# Side-chain swaps in an antibody Fv modelled against a Pseudomonas TetR family regulator

The target, a TetR family transcriptional regulator or one domain of it: MAFDRTQQLEQALLAVIAAATKMGVSSDALCAEAVGGLMADRNWQWSLSEHKHGAADEIEEALTKYLLAGVAKSPPTYRESPLL

The starting antibody Fv: VH: EVQLVQSGAEVKKPGESLKISCKGSGYDITDRLIGWVRQMPGEGLEWLGIILPKDSLTKYSPSFQGQVTISVDKSINTAYLHWSSLKASDTAMYFCARGHRYFVYDDDDDDDTVPWGQGTLVTVSS VL: EIQMTQSPSTLSASVGDRVTITCRASQSVKNYLAWYQQKPGKAPKLLIYKVSILQSGVPSRFSASGSGTEFTLTISGLQPDDFATYYCQQDSISSWAFGQGTKVEIK

Backbone model:
């Protein structure tokens, strides 16, 4: 119910981050741009000011989970250890 | 008001295990990364590992992989460092620290501090 | 693994001096660079994060700059409270690394 939707939204956000990385967009640059848009208030009509900090927190948490749980699409010399 | 409070100093023998606690106060420990750092006498700071507490996702420094385990007990707002078999060369001050916010924004009253625990001195000697 | 190298290892200075500490990374760390101050027997204290952003409560005589692989910390008008050891830190979400430290001593 509510737990399923929260998990679905998190997984969707993680999938968008992963797909952008596969397309050559840096995951940290992607998330920084998204957070900047949320804080600008005027850029997106669907963005509600009362939710901007909570949404930014979710983006940071998803980026953190993405980087800790997965292998980044960086050059081999920057690849994280699988054991980490 | 936001603090990390570590367990007290320990004296150990080689081969013994170690468990250091790091209790969060004034915030929910699941809100930020927790990292562990050590400092051998007269030496610099060494990163041991980090944990994302909400998901218990860990990453360890390659130098310490397999020697240390980091964990969280969310119910008591506490992170732990476990060391399974100590050596004399593990004598050090051990710190926990909260990661800073990755995205900073000016109009938020969010806590932007980066507290460190007071340190736990561990002496390993025969 | 990223190696962080500070220079100098030790710096002798007088109150009022302008001091500069350099940090080099073996690979680009983008803007994931922080500076810490540590006094004997104390936990490190964050001074600067994201290369150049001063932490709340840090005096404005501290400043920092740099990008990619080369970064500097500057103290303009050194005060008695500033004699300490300074560390640069790569603090990306997925890994941390510290420089060896720079001890700032009274001349």
């Amino acid at each position: 119910m509510a737990f399923d939707r929260t998990q679905q939204l998190e997984q969707a956000l993680l999938a968008v981050i992963a797909a952008a990385t596969k397309m050559g967009v840096s995951s940290d640059a992607l998330c920084a741009e998204a957070v900047g848009g949320l804080m600008a208030d005027r850029n997106w009509q669907w963005s509600l000011s009362e939710h901007k900090h909570g949404a930014a927190d979710e983006i940071e948490e998803a980026l953190t989970k993405y980087l800790l749980a997965g292998v980044a699409k960086s050059p081999p010399t920057y690849r994280e250890s699988p054991l980490l | 008001e936001v603090q990390l409070v570590q367990s007290g100093a320990e004296v150990k023998k080689p081969g013994e295990s170690l468990k250091i606690s790091c209790k969060g106060s004034g915030y929910d420990i699941t809100d930020r990364l927790i990292g562990w750092v050590r400092q051998m006498p007269g030496e610099g700071l060494e990163w041991l590992g980090i944990i994302l507490p909400k998901d218990s996702l860990t990453k360890y420094s390659p130098s310490f992989q397999g020697q240390v385990t980091i964990s969280v007990d969310k119910s008591i707002n506490t992170a732990y460092l476990h060391w399974s078999s100590l050596k004399a060369s593990d004598t050090a001050m051990y710190f926990c620290a909260r990661g800073h916010r990755y995205f900073v924004y000016d109009d938020d009253d969010d806590d932007d501090t980066v507290p460190w625990g007071q340190g736990t001195l561990v002496t390993v000697s025969s | 693994e990223i190696q962080m190298t500070q220079s100098p290892s030790t710096l002798s200075a007088s109150v009022g001096d302008r001091v500069t500490i350099t940090c080099r990374a073996s690979q680009s760390v983008k803007n994931y660079l922080a500076w810490y101050q540590q006094k004997p027997g104390k936990a490190p204290k964050l001074l600067i994060y994201k290369v150049s952003i001063l932490q709340s409560g840090v005096p404005s005589r501290f400043s920092a700059s740099g990008s990619g692989t080369e970064f500097t910390l500057t103290i303009s008008g050194l005060q008695p409270d500033d004699f300490a050891t300074y560390y640069c830190q790569q603090d990306s979400i997925s890994s941390w690394a510290f420089g060896q430290g720079t001890k700032v001593e009274i001349k």

The site was helical. It combined a nonpolar patch (Cys31, Ala32, Val35, Met39), a mostly nonpolar stretch from Leu63 to Leu68, and polar residues including Asp28, His53, Asp57, Glu60 and Glu61. Every structure and outcome below was computed from predictions of the binding interface, and none was measured.

Binder residues carry the prefix HC (heavy chain) or LC (light chain), and unprefixed residues belong to the target. Numbering is sequential along each chain. Each mutant was compared with the template, the best design up to that point.

## 1. LC I93Y/S94N

In CDR-L3, LC Ile93 rested on Leu63, Thr64 and Leu67, while LC Ser94 only grazed Leu67 and Leu68. With both swaps engineered in, the target was predicted to find the binder an essentially unchanged partner, and the template stayed.

LC Tyr93 kept the packing and hydrogen-bonded to Glu60, while LC Asn94 remained peripheral. However, HC Tyr102 lost its packing against Asp28, Glu60 and Leu63, which may have cancelled any benefit.

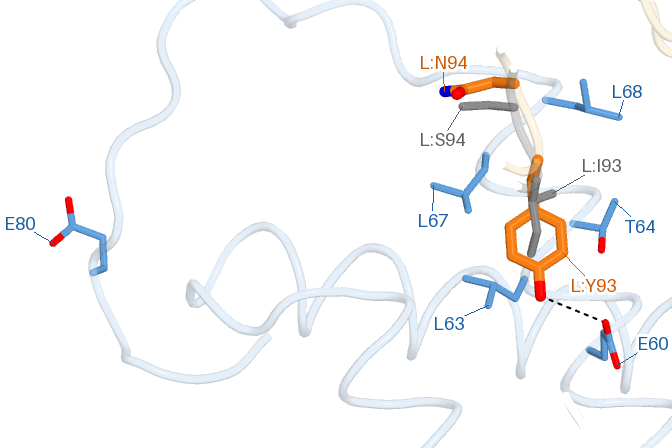
LC I93Y/S94N near Glu60, Leu63, Thr64, Leu67 and Leu68, with old side chains gray, new ones orange and target residues blue. Throughout, dashed lines are the polar contacts of just the one model drawn; some don't hold up in repeat predictions, and the text doesn't count them.

## 2. HC D31K

This swap reversed the charge of HC Asp31, a CDR-H1 residue with no steady target contact. It was flagged as probably neutral for predicted affinity and was not kept.

The pose shifted, but the lysine found no lasting partner either, so its charge probably mattered little here.

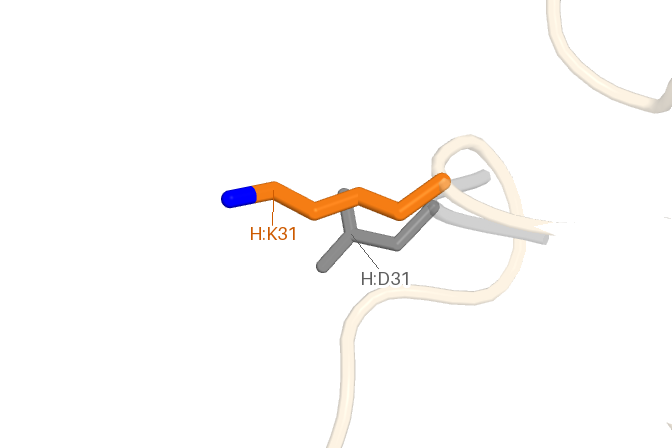
HC D31K, with the old binder laid onto the new pose and no target residue near enough to draw.

## 3. HC D55G/L57V/Y102R/F103T

In CDR-H2, HC Asp55 formed a salt bridge with Lys65 but lay near the like-charged Glu10 and Glu61, and HC Leu57 touched Lys65 and Leu68. In CDR-H3, HC Tyr102 hydrogen-bonded to Asp28 and lay against Glu60 and Leu63, while HC Phe103 covered Cys31, Ala32, Val35, Glu60 and Leu63. The swaps left a weaker predicted binder, and the template stood.

The mutant could not be placed reliably on the target. Removing a salt bridge and much nonpolar surface plausibly explained this, though no single swap could be blamed.

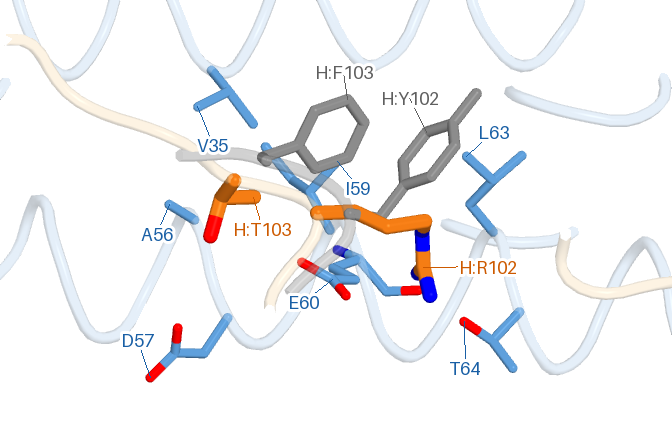
HC Y102R/F103T laid onto the template's pose, near Val35, Asp57, Glu60, Leu63 and Thr64.

## 4. LC I93T

Threonine replaced the isoleucine lying across Leu63, Thr64 and Leu67. The target was expected to find this mutant a looser partner, so it was dropped.

No dependable pose emerged. Threonine is shorter and more polar than isoleucine, and probably covered the two leucines poorly.

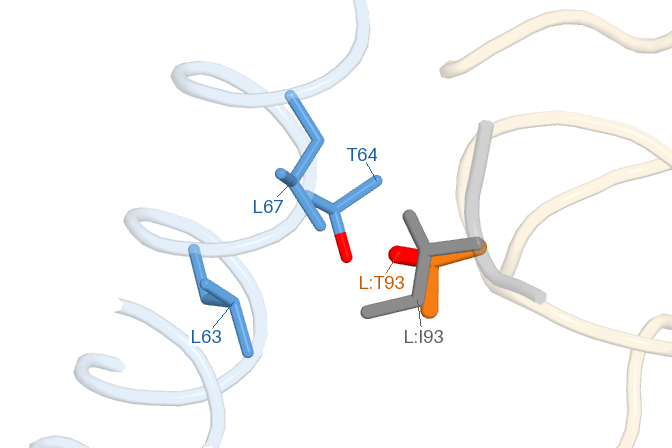
LC I93T beside Leu63, Thr64 and Leu67.

## 5. HC T58V and LC S94T

HC Thr58, in CDR-H2, had no steady contact, and LC Ser94 merely brushed Leu67 and Leu68. The pair was flagged for a predicted affinity gain and became the template.

LC Thr94 packed against Leu67 and Val71, while HC Val58 stayed off the target. Nearby, HC Leu52 reached Leu68 and HC Lys59 reached Val71. Threonine's extra methyl group may have suited this nonpolar surface, but the valine could have helped indirectly by adjusting its loop.

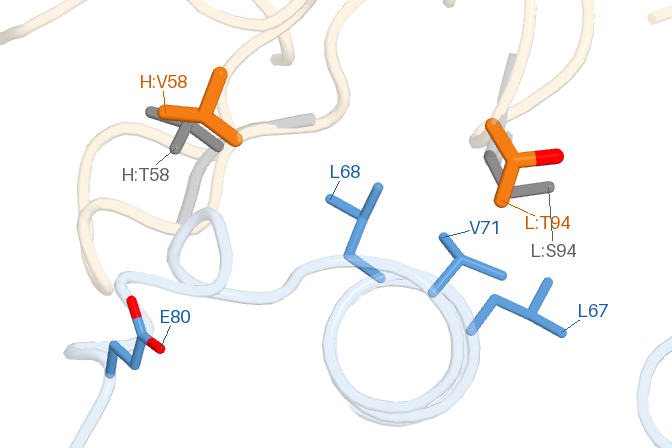
LC S94T and HC T58V, with Leu67, Leu68 and Val71.

## 6. HC F103L

HC Phe103 covered Cys31, Ala32, Val35, Glu60 and Leu63, and its backbone hydrogen-bonded to Glu60. Leucine left an about equally good binder in the prediction, and the template was retained.

It preserved those contacts and added Ile59, although HC Tyr102 lost its packing on Glu60 and Leu63. The patch apparently accepted nonpolar bulk without requiring an aromatic ring.

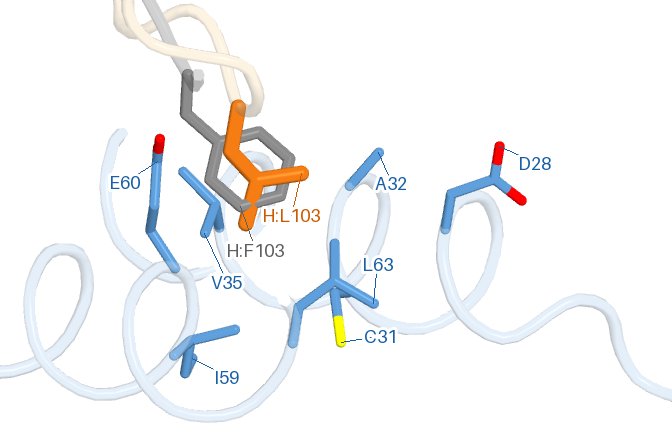
HC F103L among Cys31, Ala32, Val35, Ile59, Glu60 and Leu63.

## 7. HC V58I/F103Y and LC I53N/I93V

HC Val58 and LC Ile53 (CDR-L2) had no steady contacts. HC Phe103 occupied the Val35 patch, and LC Ile93 now spanned Leu63, Thr64, Leu67 and Leu68. With these swaps, the target was predicted to find the binder a looser partner, and none was kept.

The complex could not be modelled with confidence. A hydroxyl in the nonpolar patch or a shorter side chain at LC 93 might have been responsible, but the effects were not separated.

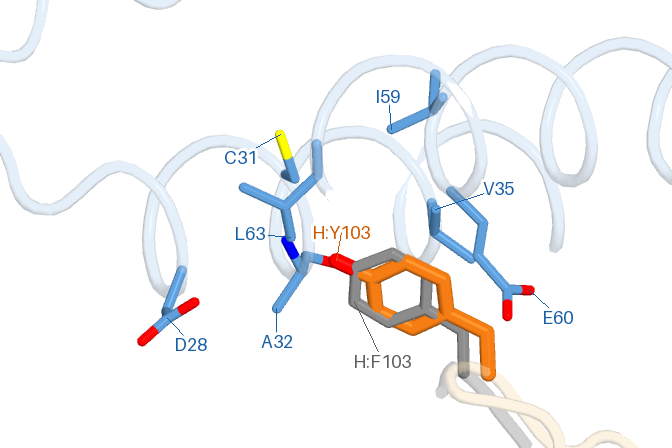
The HC F103Y swap, with Cys31, Ala32, Val35, Glu60 and Leu63.

## 8. HC D108N

HC Asp108, in the acidic run of CDR-H3, leaned on His53. Its amide counterpart was flagged as making little difference to predicted affinity, and the template stayed.

The asparagine made no steady contact, while LC Tyr32 gained packing on Asp28. Neither the charge at HC 108 nor its touch on His53 seemed essential.

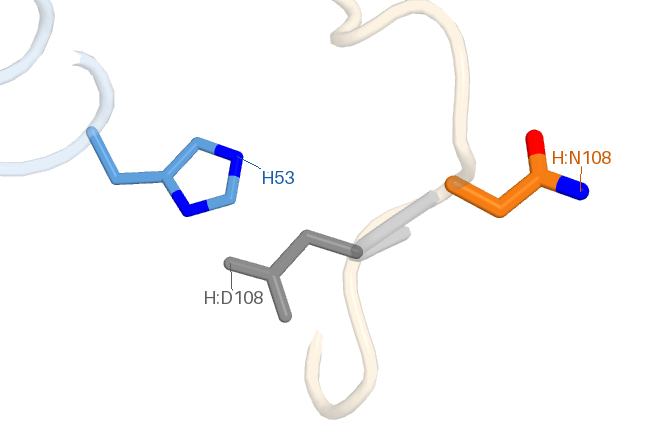
HC D108N beside His53.

## 9. HC L33I/L52K/F103A/D107E

HC Leu33 touched Thr64, and HC Leu52 touched Thr64, Lys65 and Leu68. HC Phe103 filled the Val35 patch, while HC Asp107 paired with the target's Lys52 and hydrogen-bonded to His53. The swaps left a far weaker predicted binder, which was discarded.

No reliable binding mode was found. Alanine would leave the patch largely uncovered, and the new lysine would bring positive charge near Lys65. Either could have contributed to the large loss.

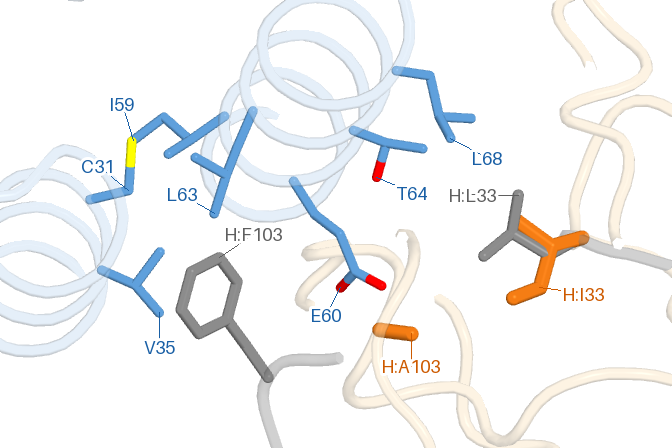
HC L33I/F103A laid onto the template's pose, near Cys31, Val35, Leu63, Thr64 and Leu68.

## 10. HC Y105F

This swap removed the hydroxyl from HC Tyr105, which lay against Val35, Met39, His53 and Ala56. The target was expected to find the mutant a much unchanged partner, so the tyrosine remained.

Phenylalanine held only Val35 and Met39, and HC Asp108 slipped off His53. The hydroxyl and the lost packing apparently contributed little.

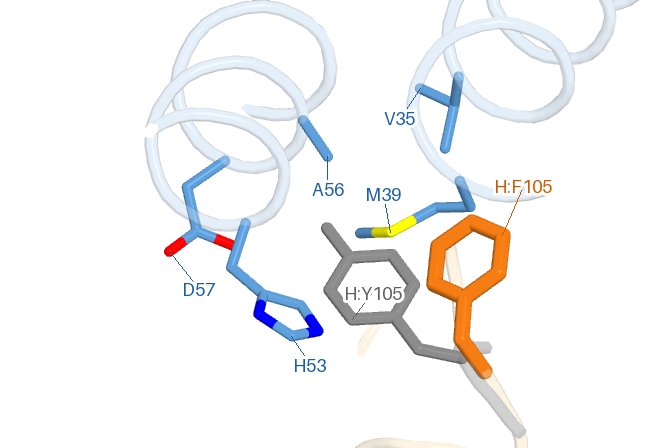
HC Y105F with Val35, Met39, His53, Ala56 and Asp57.

## 11. HC L33I

In CDR-H1, HC Leu33 packed against Thr64. Its isomer was flagged as roughly neutral for predicted affinity and was not adopted.

Isoleucine only skimmed Thr64 and Leu68, suggesting that the exact shape of a nonpolar side chain mattered little here.

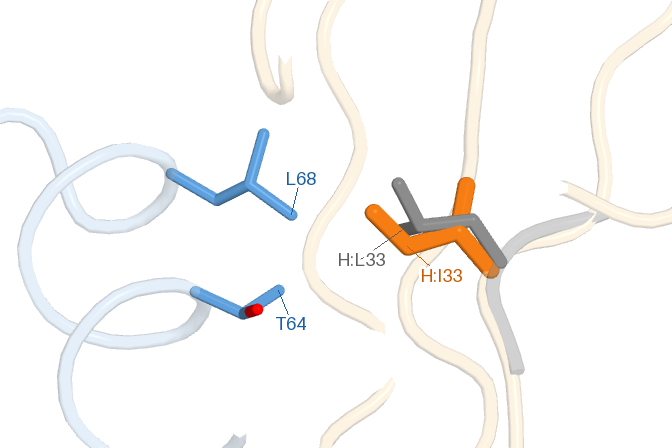
HC L33I near Thr64 and Leu68.

## 12. HC L52W

HC Leu52 sat against Thr64, Lys65 and Leu68. Tryptophan left a stronger predicted binder, which became the template.

The indole packed on Glu61, Thr64 and Leu68, and its broad face probably covered the helix better. The gain came even though HC Asp108 left His53 and HC Asp31 now lay near the like-charged Glu61.

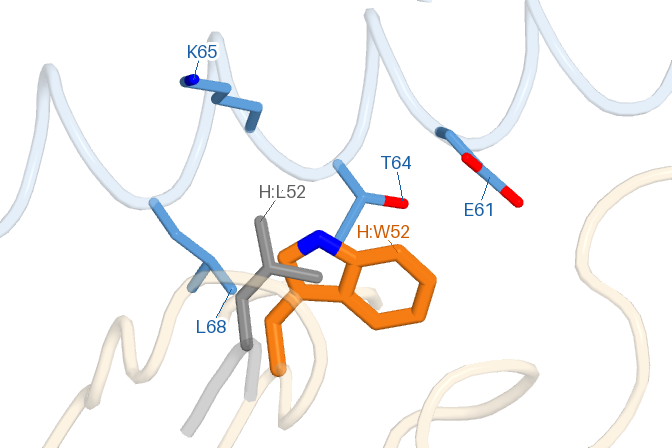
HC L52W with Glu61, Thr64, Lys65 and Leu68.

## 13. HC L33S

In this template, HC Leu33 made only light contact with Thr64 and Leu68. With serine engineered in, the target was predicted to find the binder a looser partner, and leucine stayed.

Serine had no steady contact and the pose moved. HC Trp52 lost Glu61, and LC Thr94 took over Leu68 from LC Ile93. Since isoleucine had been tolerated, nonpolar bulk here may have served mainly to support neighboring side chains.

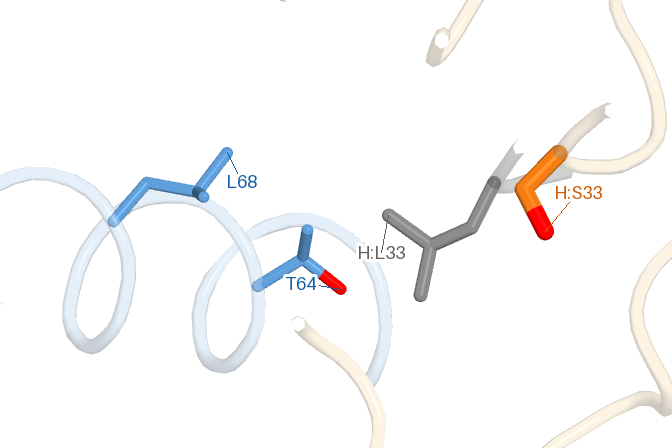
HC L33S near Thr64 and Leu68.

## 14. HC F103V and LC I93H

HC Phe103 reached from Cys31 across Val35 to Leu63, and LC Ile93 covered Leu63, Thr64, Leu67 and Leu68. The pair was flagged for a predicted affinity loss and set aside.

In a shifted pose, HC Val103 retained only Val35 and Glu60. LC His93 missed Leu68, and HC Tyr102 lost Leu63. Valine was perhaps too short to do what leucine had done, although the histidine may have shared responsibility.

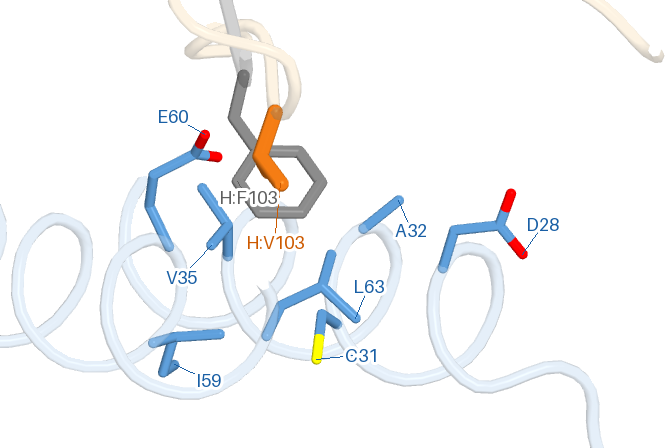
The HC F103V swap, with Cys31, Ala32, Val35, Glu60 and Leu63.

## 15. HC Y105R

HC Tyr105 rested on Val35, Met39, His53 and Ala56. Arginine left a stronger binder in the prediction and was carried forward.

The pose shifted, and the arginine packed on Met39 and Ala56, hydrogen-bonded to the side chain and backbone of His53, and formed salt bridges with Asp57 and Glu60. It probably succeeded by keeping some packing while supplying a positive charge that neither tyrosine nor phenylalanine could offer.

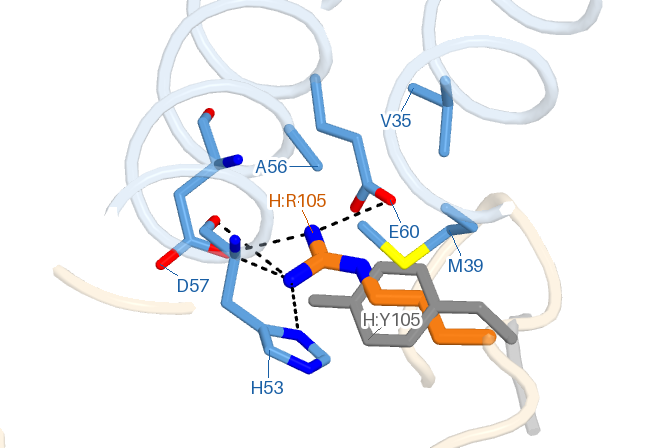
HC Y105R with Met39, His53, Ala56, Asp57 and Glu60.

## 16. HC D31K/D109S and LC K30S/Y32S

HC Asp31 lay near Glu61, and HC Asp109 had no steady contact. In CDR-L1, LC Lys30 formed a salt bridge with Asp28, and LC Tyr32 packed against and hydrogen-bonded to the same residue. The target was expected to find this mutant a tighter partner, and it became the template.

None of the serines made steady contact. The pose moved, HC Tyr102 took up packing and hydrogen bonding with Asp28, and HC Lys31 grazed Glu61. Though neutral earlier, HC D31K may now have relieved the repulsion that had appeared with HC Trp52. No swap could be credited alone.

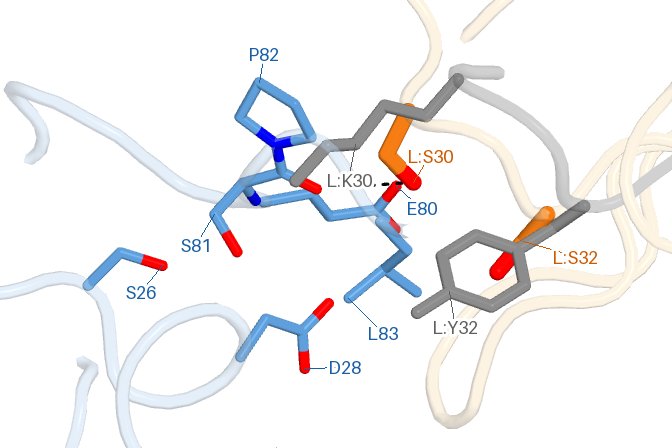
LC K30S/Y32S near Ser26, Asp28 and target residues Glu80 to Leu83.

## 17. HC V104D

HC Val104, between HC Phe103 and HC Arg105, had no steady target contact. Aspartate was flagged for a predicted affinity loss, and the template was kept.

It brushed Val35 and Met39, while packing on His53 passed from HC Asp107 to HC Arg105. These small changes did not clearly explain the result, though a carboxylate beside a nonpolar patch may have been costly.

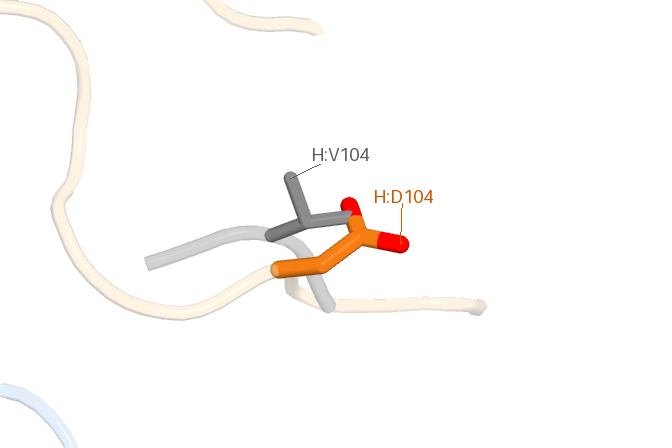
HC V104D, with no target residue near enough to draw.

## What the target wanted from a binder

The best design was mutant 16: VH: EVQLVQSGAEVKKPGESLKISCKGSGYDITKRLIGWVRQMPGEGLEWLGIIWPKDSLVKYSPSFQGQVTISVDKSINTAYLHWSSLKASDTAMYFCARGHRYFVRDDDSDDDTVPWGQGTLVTVSS VL: EIQMTQSPSTLSASVGDRVTITCRASQSVSNSLAWYQQKPGKAPKLLIYKVSILQSGVPSRFSASGSGTEFTLTISGLQPDDFATYYCQQDSITSWAFGQGTKVEIK

It carried HC D31K/L52W/T58V/Y105R/D109S and LC K30S/Y32S/S94T. It was predicted to bind far better than the starting Fv, although its interface was modelled with only moderate confidence.

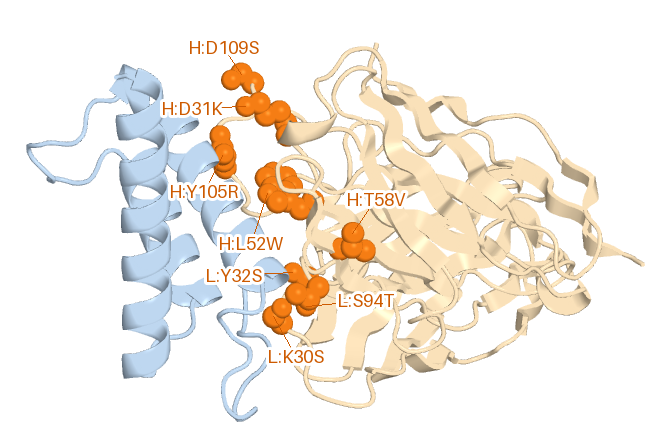
The whole final complex, with the target pale blue, the binder pale orange and side chains that differ from the start as orange spheres.

The predictions favored substantial nonpolar side chains at the center of the site: phenylalanine or leucine at HC 103 over the Val35 patch, tryptophan at HC 52 over Thr64 and Leu68, and leucine or isoleucine beside it at HC 33. The Leu63 to Leu68 stretch suited isoleucine at LC 93, with HC Leu57 and LC Thr94 extending the cover.

Around this core, they favored complementary polar groups, most clearly arginine at HC 105 facing Asp57 and Glu60. HC Lys54 paired with Glu61, HC Asp55 with Lys65, HC Tyr102 with Asp28, and HC Asp107 and HC Asp110 with His53, though none of these was tested alone. The CDR-L1 contacts with Asp28 appeared dispensable in the final setting.

The predictions disfavored small polar residues at HC 33 and LC 93, and aspartate at HC 104. Every mutant with alanine, threonine, valine or tyrosine at HC 103 also fared worse, though always alongside other swaps.